# Reading a minibinder interface on PurS

The target is phosphoribosylformylglycinamidine synthase subunit PurS from Fannyhessea vaginae.

Target sequence: MYNVEIYVSYKESILDPQGQAIKKAVHQMNYASVESVRQGKYFEMMLDDTEEHPVNVVEEIADKLLANVNTESFVYTIWHHDSATGETTLIADTKCTQNNSSAADTH

Starting binder sequence: DPYEELEFIKRYTIEGHEARLYKLKDGSRLIVVAVTKNGEPIFVWLKVKTDDEDEIISIIKAVLKEVQ

Modelled complex:
């Protein structure tokens, strides 16, 4: 099974009121090291092992169904869990530039 | 995308919630907290100028308290 996490948030140029509220709150708790905060939508989904192009499917779903592409952007992670071996392999992580030896190169 | 080139550092499980720590190009840290708010799954991204793990954990706990 492919285990997919998708993170959708406002584009950089768009004000994020919930993120600003959280930033204010953590500053009031004396965590002055917090420079910026964003809050966004989080989606989980599973894809069947027979899916040949899991990255293309995830990008299409995120682009066409989950994100308003005019105001939002998305990033995602895809893990493969092999039920026969119990192994978990990183297939894609659009937030990370480093790969472990068993993960797909995703950038 | 300003978060495109992140270096993964560490994963936390704090109060049953997953959080991930990354390093940004400018040397600052990015904390990504997965949490449920009003029955809906959300995430919170925080850019921070600290590399102190105890402070990072405390910030994650503060986020969990604020959004729940």
């Amino acid at each position: 099974m492919y285990n997919v996490e998708i993170y959708v948030s406002y584009k950089e140029s768009i004000l994020d009121p919930q993120g600003q509220a959280i930033k204010k709150a953590v500053h009031q708790m004396n965590y002055a090291s917090v420079e910026s905060v964003r809050q966004g939508k989080y989606f989980e989904m599973m894809l069947d092992d027979t899916e040949e192009h899991p990255v293309n499917v995830v990008e299409e779903i995120a682009d066409k169904l989950l994100a308003n592409v005019n105001t939002e952007s998305f990033v995602y992670t895809i893990w493969h869990h092999d039920s026969a071996t119990g192994e978990t392999t990183l297939i894609a992580d659009t937030k990370c530039t480093q790969n472990n030896s068993s993960a797909a190169d995703t950038h | 995308d300003p978060y495109e080139e992140l270096e993964f550092i560490k994963r936390y499980t704090i109060e049953g919630h997953e959080a991930r720590l990354y390093k940004l190009k400018d040397g600052s840290r990015l904390i990504v907290v997965a949490v449920t708010k009003n029955g809906e799954p959300i995430f919170v991204w925080l850019k921070v100028k600290t590399d102190d793990e105890d402070e990072i954990i405390s910030i994650i706990k503060a986020v969990l308290k604020e959004v729940q």

All structures and outcomes here are computed, so each verdict reflects a predicted interface rather than a measured affinity.

## 1. K49->N

Binder loop residue K49 forms a salt bridge with target E35 and a backbone hydrogen bond with target S33. What happens with a neutral asparagine?

Result: Predicted binding is essentially unchanged, and the starting design stays. N49 keeps the backbone bond and hydrogen-bonds to E35, which may compensate for the lost salt bridge.

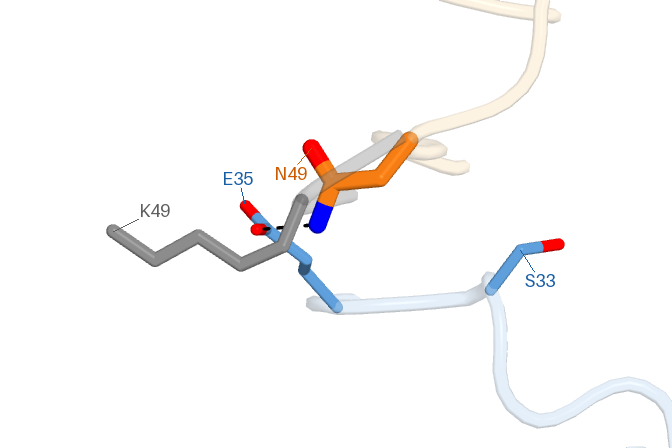
K49->N beside target S33 and E35, with the old side chain gray, the new one orange and target residues blue. In every panel, a dashed line is a polar contact in that particular model; the description keeps to bonds found in a majority of the models.

## 2. W45->E

On binder strand 4, W45 rests against target V75 and pairs with the backbone of target R38. How does a small acid compare with this large ring?

Result: The mutant is predicted to bind better and becomes the best design so far. E45 keeps the backbone pairing and forms a salt bridge with target K95. Negative charge probably suits this basic patch.

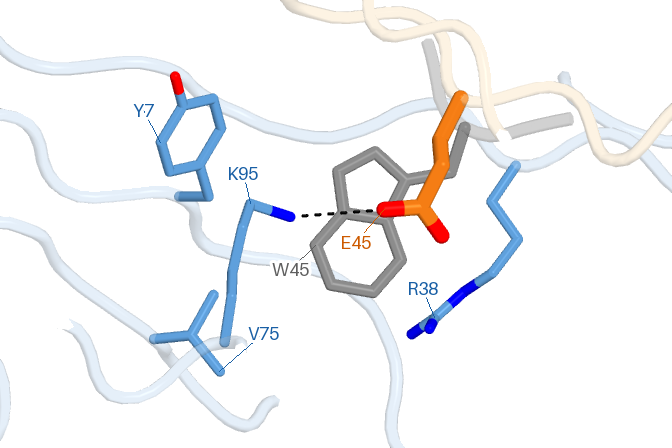
W45->E with target Y7, R38, V75 and K95.

## 3. E5->I

The binder's E5, in a loop, only grazes target C96. What does a hydrophobic isoleucine do here?

Result: The modelled interface improves, and the mutation is carried forward. I5 lies against target K95 and C96, and its backbone hydrogen-bonds to target T97. Nonpolar packing likely helps seat the loop.

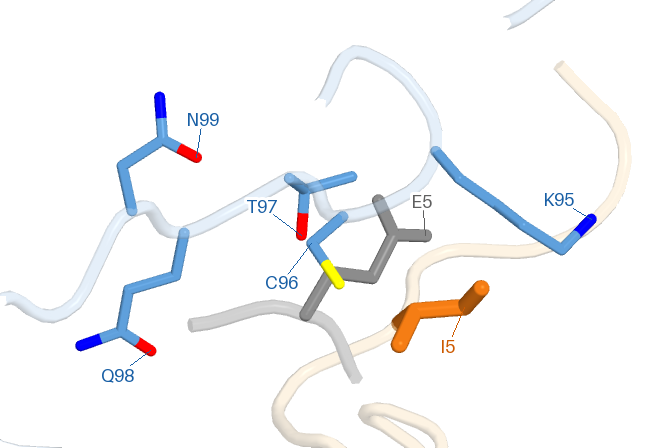
E5->I with target K95, C96, T97, Q98 and N99.

## 4. Y22->E and K37->Y

Binder Y22, on strand 2, brushes target K95, while binder K37, on strand 3, hydrogen-bonds to target Q18 and Q39. What if both change?

Result: The pair underperforms in silico and is dropped. E22 gains a salt bridge to K95, but Y37 makes no lasting contact, and binder R20 loses its salt bridge to target E5. These losses may outweigh the gain, though neither mutation is tested alone.

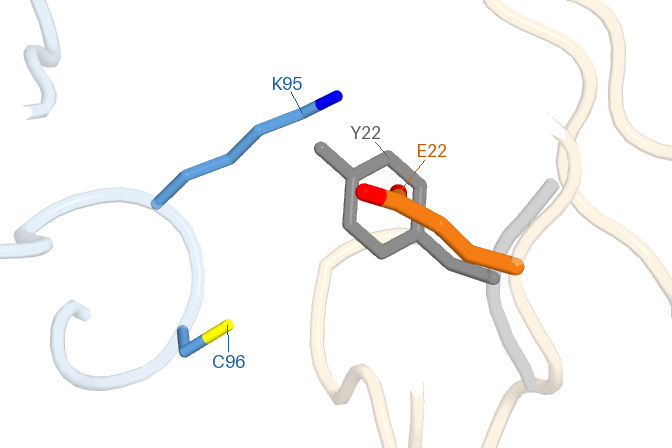
Y22->E with target K95 and C96.

## 5. E66->I

In the binder's helix, E66 touches A25 of a target helix. Does a nonpolar side chain make a difference?

Result: The mutant is about level by the score and is not kept. I66 reaches target A25, V26 and M29, but this broader contact brings no evident benefit.

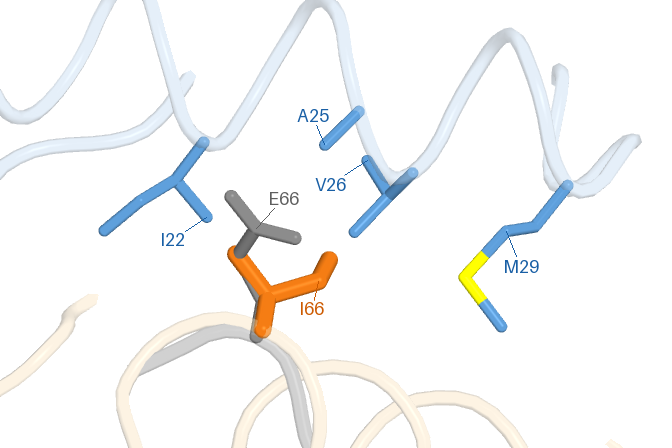
E66->I with target I22, A25, V26 and M29.

## 6. R11->T and L46->H

Binder R11, on strand 1, has no consistent target partner, whereas binder L46, on strand 4, nestles against target V34 and V37. How do threonine and histidine fare?

Result: Predicted binding is greatly reduced, and both mutations are discarded. The mutant cannot be placed reliably on the target, so its contacts are unknown. A polar histidine among valines is a plausible cause, but R11->T may contribute.

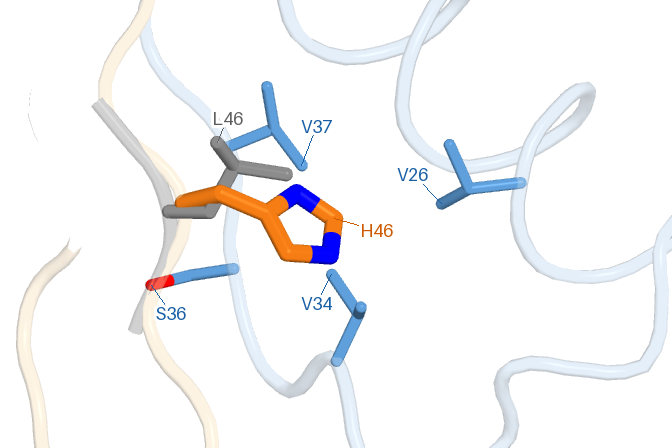
L46->H, overlaid on the earlier design's pose, with target V26, V34, S36 and V37.

## 7. P2->I

Binder loop residue P2 lightly touches target E12 and R38. What follows from swapping it for isoleucine?

Result: The modelled interface is about as good as before, so proline stays. I2 sits more closely against E12, which apparently adds little.

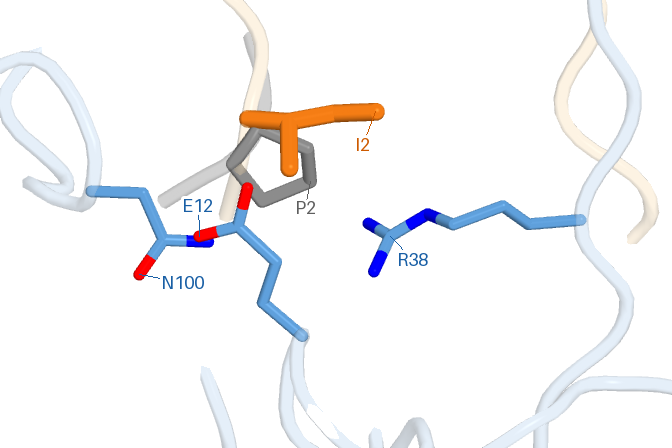
P2->I with target E12, R38 and N100.

## 8. L46->Y

Binder L46 contacts target V34 and V37. How does this spot respond to tyrosine?

Result: The mutant performs comparably in silico, and leucine is retained. Y46 touches both valines, although binder K49 and T50 lose contact with target S33. The site seems to accept a larger side chain that preserves hydrophobic packing.

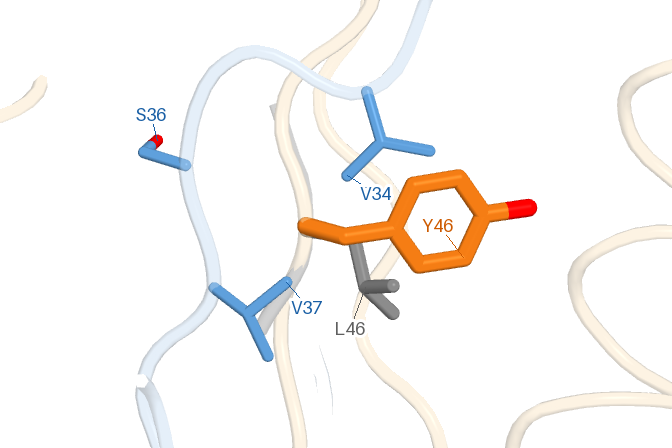
L46->Y with target V34, S36 and V37.

## 9. K47->Q

On binder strand 4, K47 makes backbone hydrogen bonds with target E35 and S36, plus a salt bridge with E35. Does its charge matter?

Result: Predicted binding holds steady, and lysine stays. Q47 keeps the backbone bonds, leans on E35 and hydrogen-bonds to S36, suggesting that the salt bridge is replaceable.

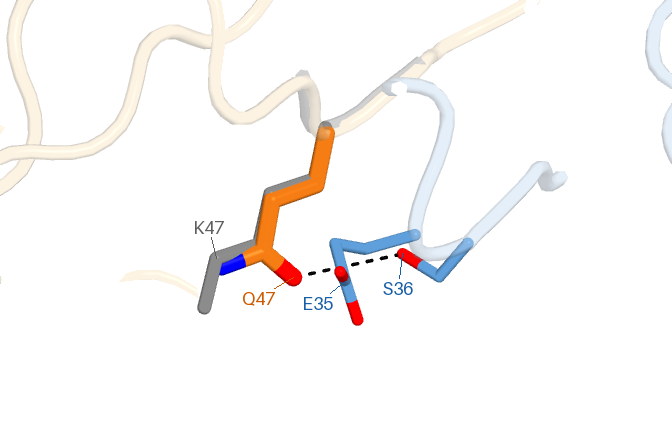
K47->Q with target E35 and S36.

## 10. K49->N and E66->I

Binder K49 engages target S33 and E35, and binder E66 meets target A25. What do these earlier mutations do together?

Result: The combination roughly ties the best design so far by the score and is set aside. N49 again hydrogen-bonds to E35, and I66 again extends to target V26 and M29, with no sign of synergy.

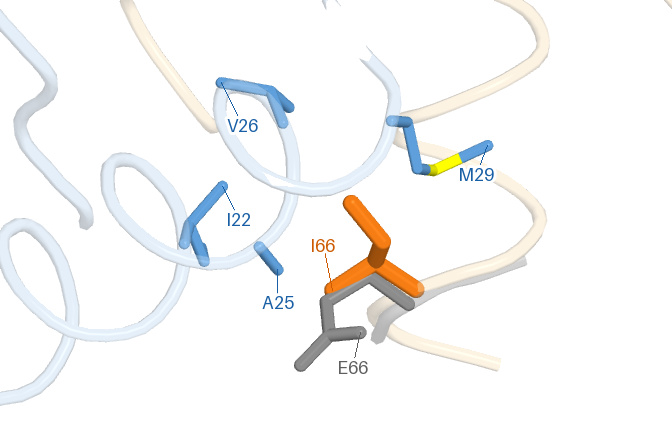
E66->I in the double mutant, with target I22, A25, V26 and M29.

## 11. L6->E

Binder L6, on strand 1, makes only glancing contact with target Q98. What does an acid change?

Result: Predicted binding hardly moves, and leucine remains. E6 is just as loosely associated with Q98, so this side chain probably contributes little.

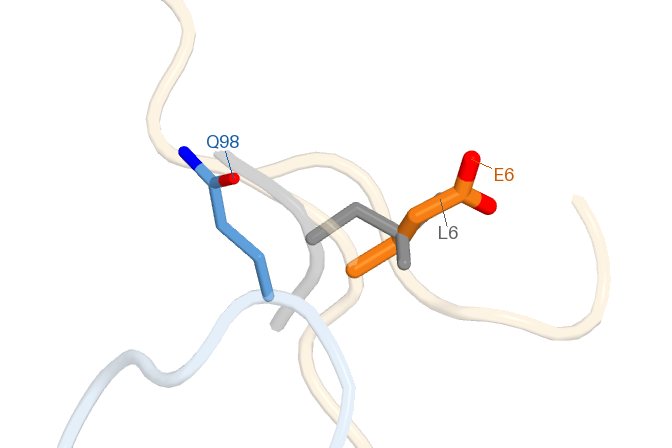
L6->E with target Q98.

## 12. K49->R

Binder K49 pairs its charge with target E35 and its backbone with target S33. How does arginine compare?

Result: The two are nearly equivalent in silico, so lysine stays. R49 reproduces both interactions. Lysine, asparagine and arginine all reach E35, which may explain why they are interchangeable.

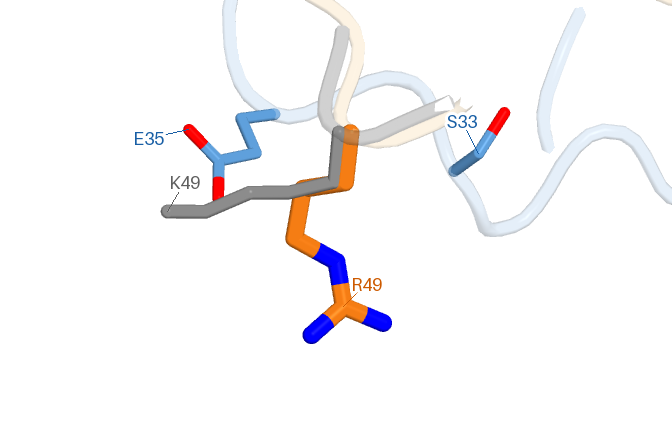
K49->R with target S33 and E35.

## 13. P41->Y

On binder strand 4, P41 shares a backbone hydrogen bond with target Y42. What comes of adding an aromatic ring?

Result: The modelled interface neither improves nor deteriorates appreciably, and proline is kept. Y41 preserves the bond and adds packing against Y42, seemingly to little effect.

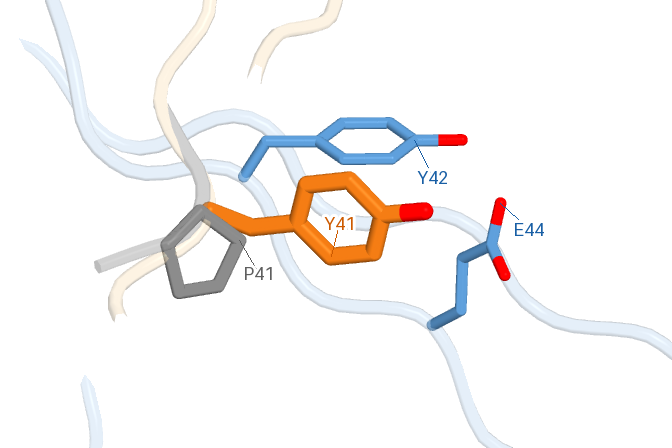
P41->Y with target Y42 and E44.

## 14. F43->M

Binder F43, on strand 4, covers target Y7, V8, S9, G40, K41 and Y42, and pairs with the G40 backbone. Can a flexible methionine take its place?

Result: The mutant is predicted to bind worse and is dropped. M43 keeps the backbone bond but packs against only Y7 and G40. A flat ring probably better fills the space over a glycine, which has no side chain.

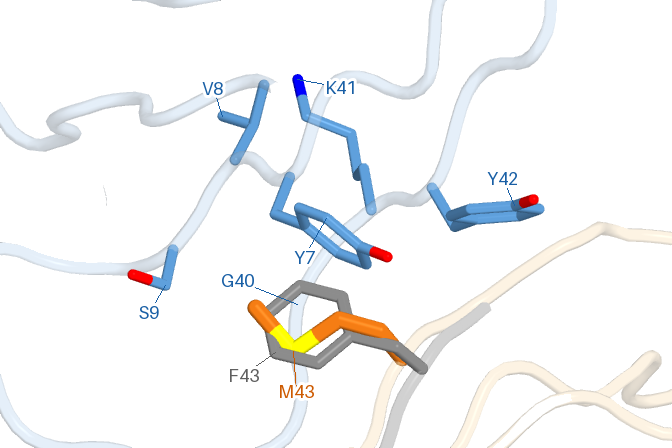
F43->M with target Y7, V8, S9, G40, K41 and Y42.

## 15. D1->S and A34->Y

The binder's terminal D1 skims target E12, and its A34, on strand 3, scarcely reaches target Y42. What happens with serine and tyrosine?

Result: The mutant is far superior by the score and becomes the best design so far. Y34 packs against target Y7 and Y42 and hydrogen-bonds to Y7, while S1 only brushes target E12 and V75. The contacts point toward the new ring, but neither mutation is isolated.

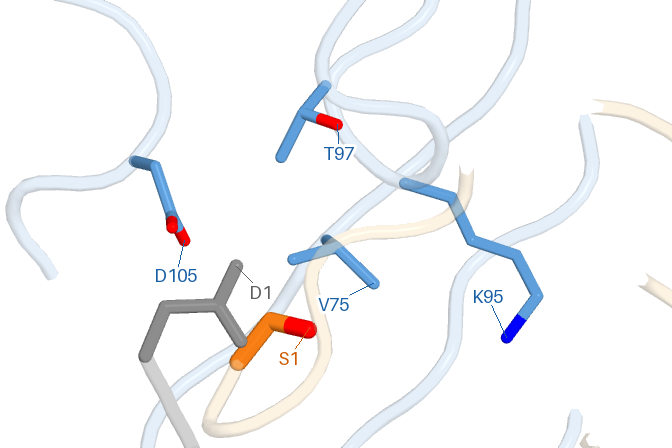
D1->S with target V75, K95, T97 and D105.

## 16. Y34->F

Binder Y34 now lies against target Y7 and Y42, with a hydrogen bond to Y7. What if it loses its hydroxyl?

Result: Predicted binding is about the same, and tyrosine stays. F34 retains the packing without the hydrogen bond, suggesting that the hydroxyl is dispensable.

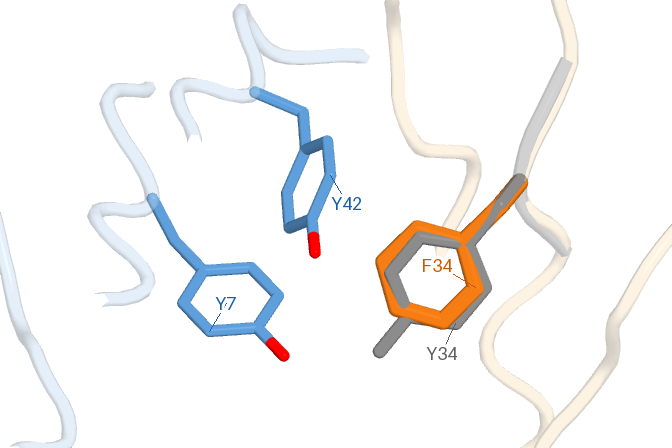
Y34->F with target Y7 and Y42.

## 17. E66->L

Binder helix residue E66 now touches target I22 and A25. How does leucine fare?

Result: The mutant performs similarly in silico and is not adopted. L66 contacts only A25. As with isoleucine, extra hydrophobicity seems to offer no advantage here.

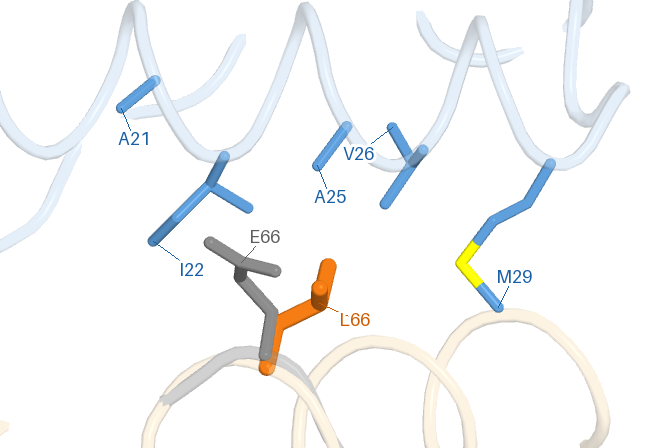
E66->L with target A21, I22, A25, V26 and M29.

## What this target wants

The best design overall carries D1->S, E5->I, A34->Y and W45->E. It is predicted to bind far better than the start, with a confidently modelled interface.

Final binder sequence: SPYEILEFIKRYTIEGHEARLYKLKDGSRLIVVYVTKNGEPIFVELKVKTDDEDEIISIIKAVLKEVQ

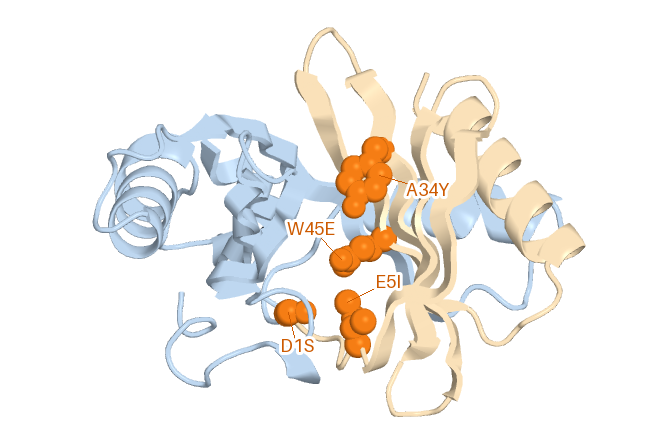
The final complex, with the target pale blue, the binder pale orange and side chains that differ from the start as orange spheres.

The predictions favor a binder whose strand 4 pairs, backbone to backbone, with the target strand from E35 to Y42. Along it, they favor phenylalanine at binder position 43 over target G40, an acid at 45 near target R38 and K95, and leucine or tyrosine at 46 against target V34 and V37. Beyond that strand, they favor isoleucine at binder position 5 beside target K95 and C96, and probably an aromatic ring at 34 against target Y7 and Y42.

Binder positions 2, 6, 41, 47, 49 and 66 tolerate the replacements tried without predicted gain, even where contacts are added. The predictions disfavor methionine at binder position 43, Y22->E combined with K37->Y, and especially R11->T combined with L46->H.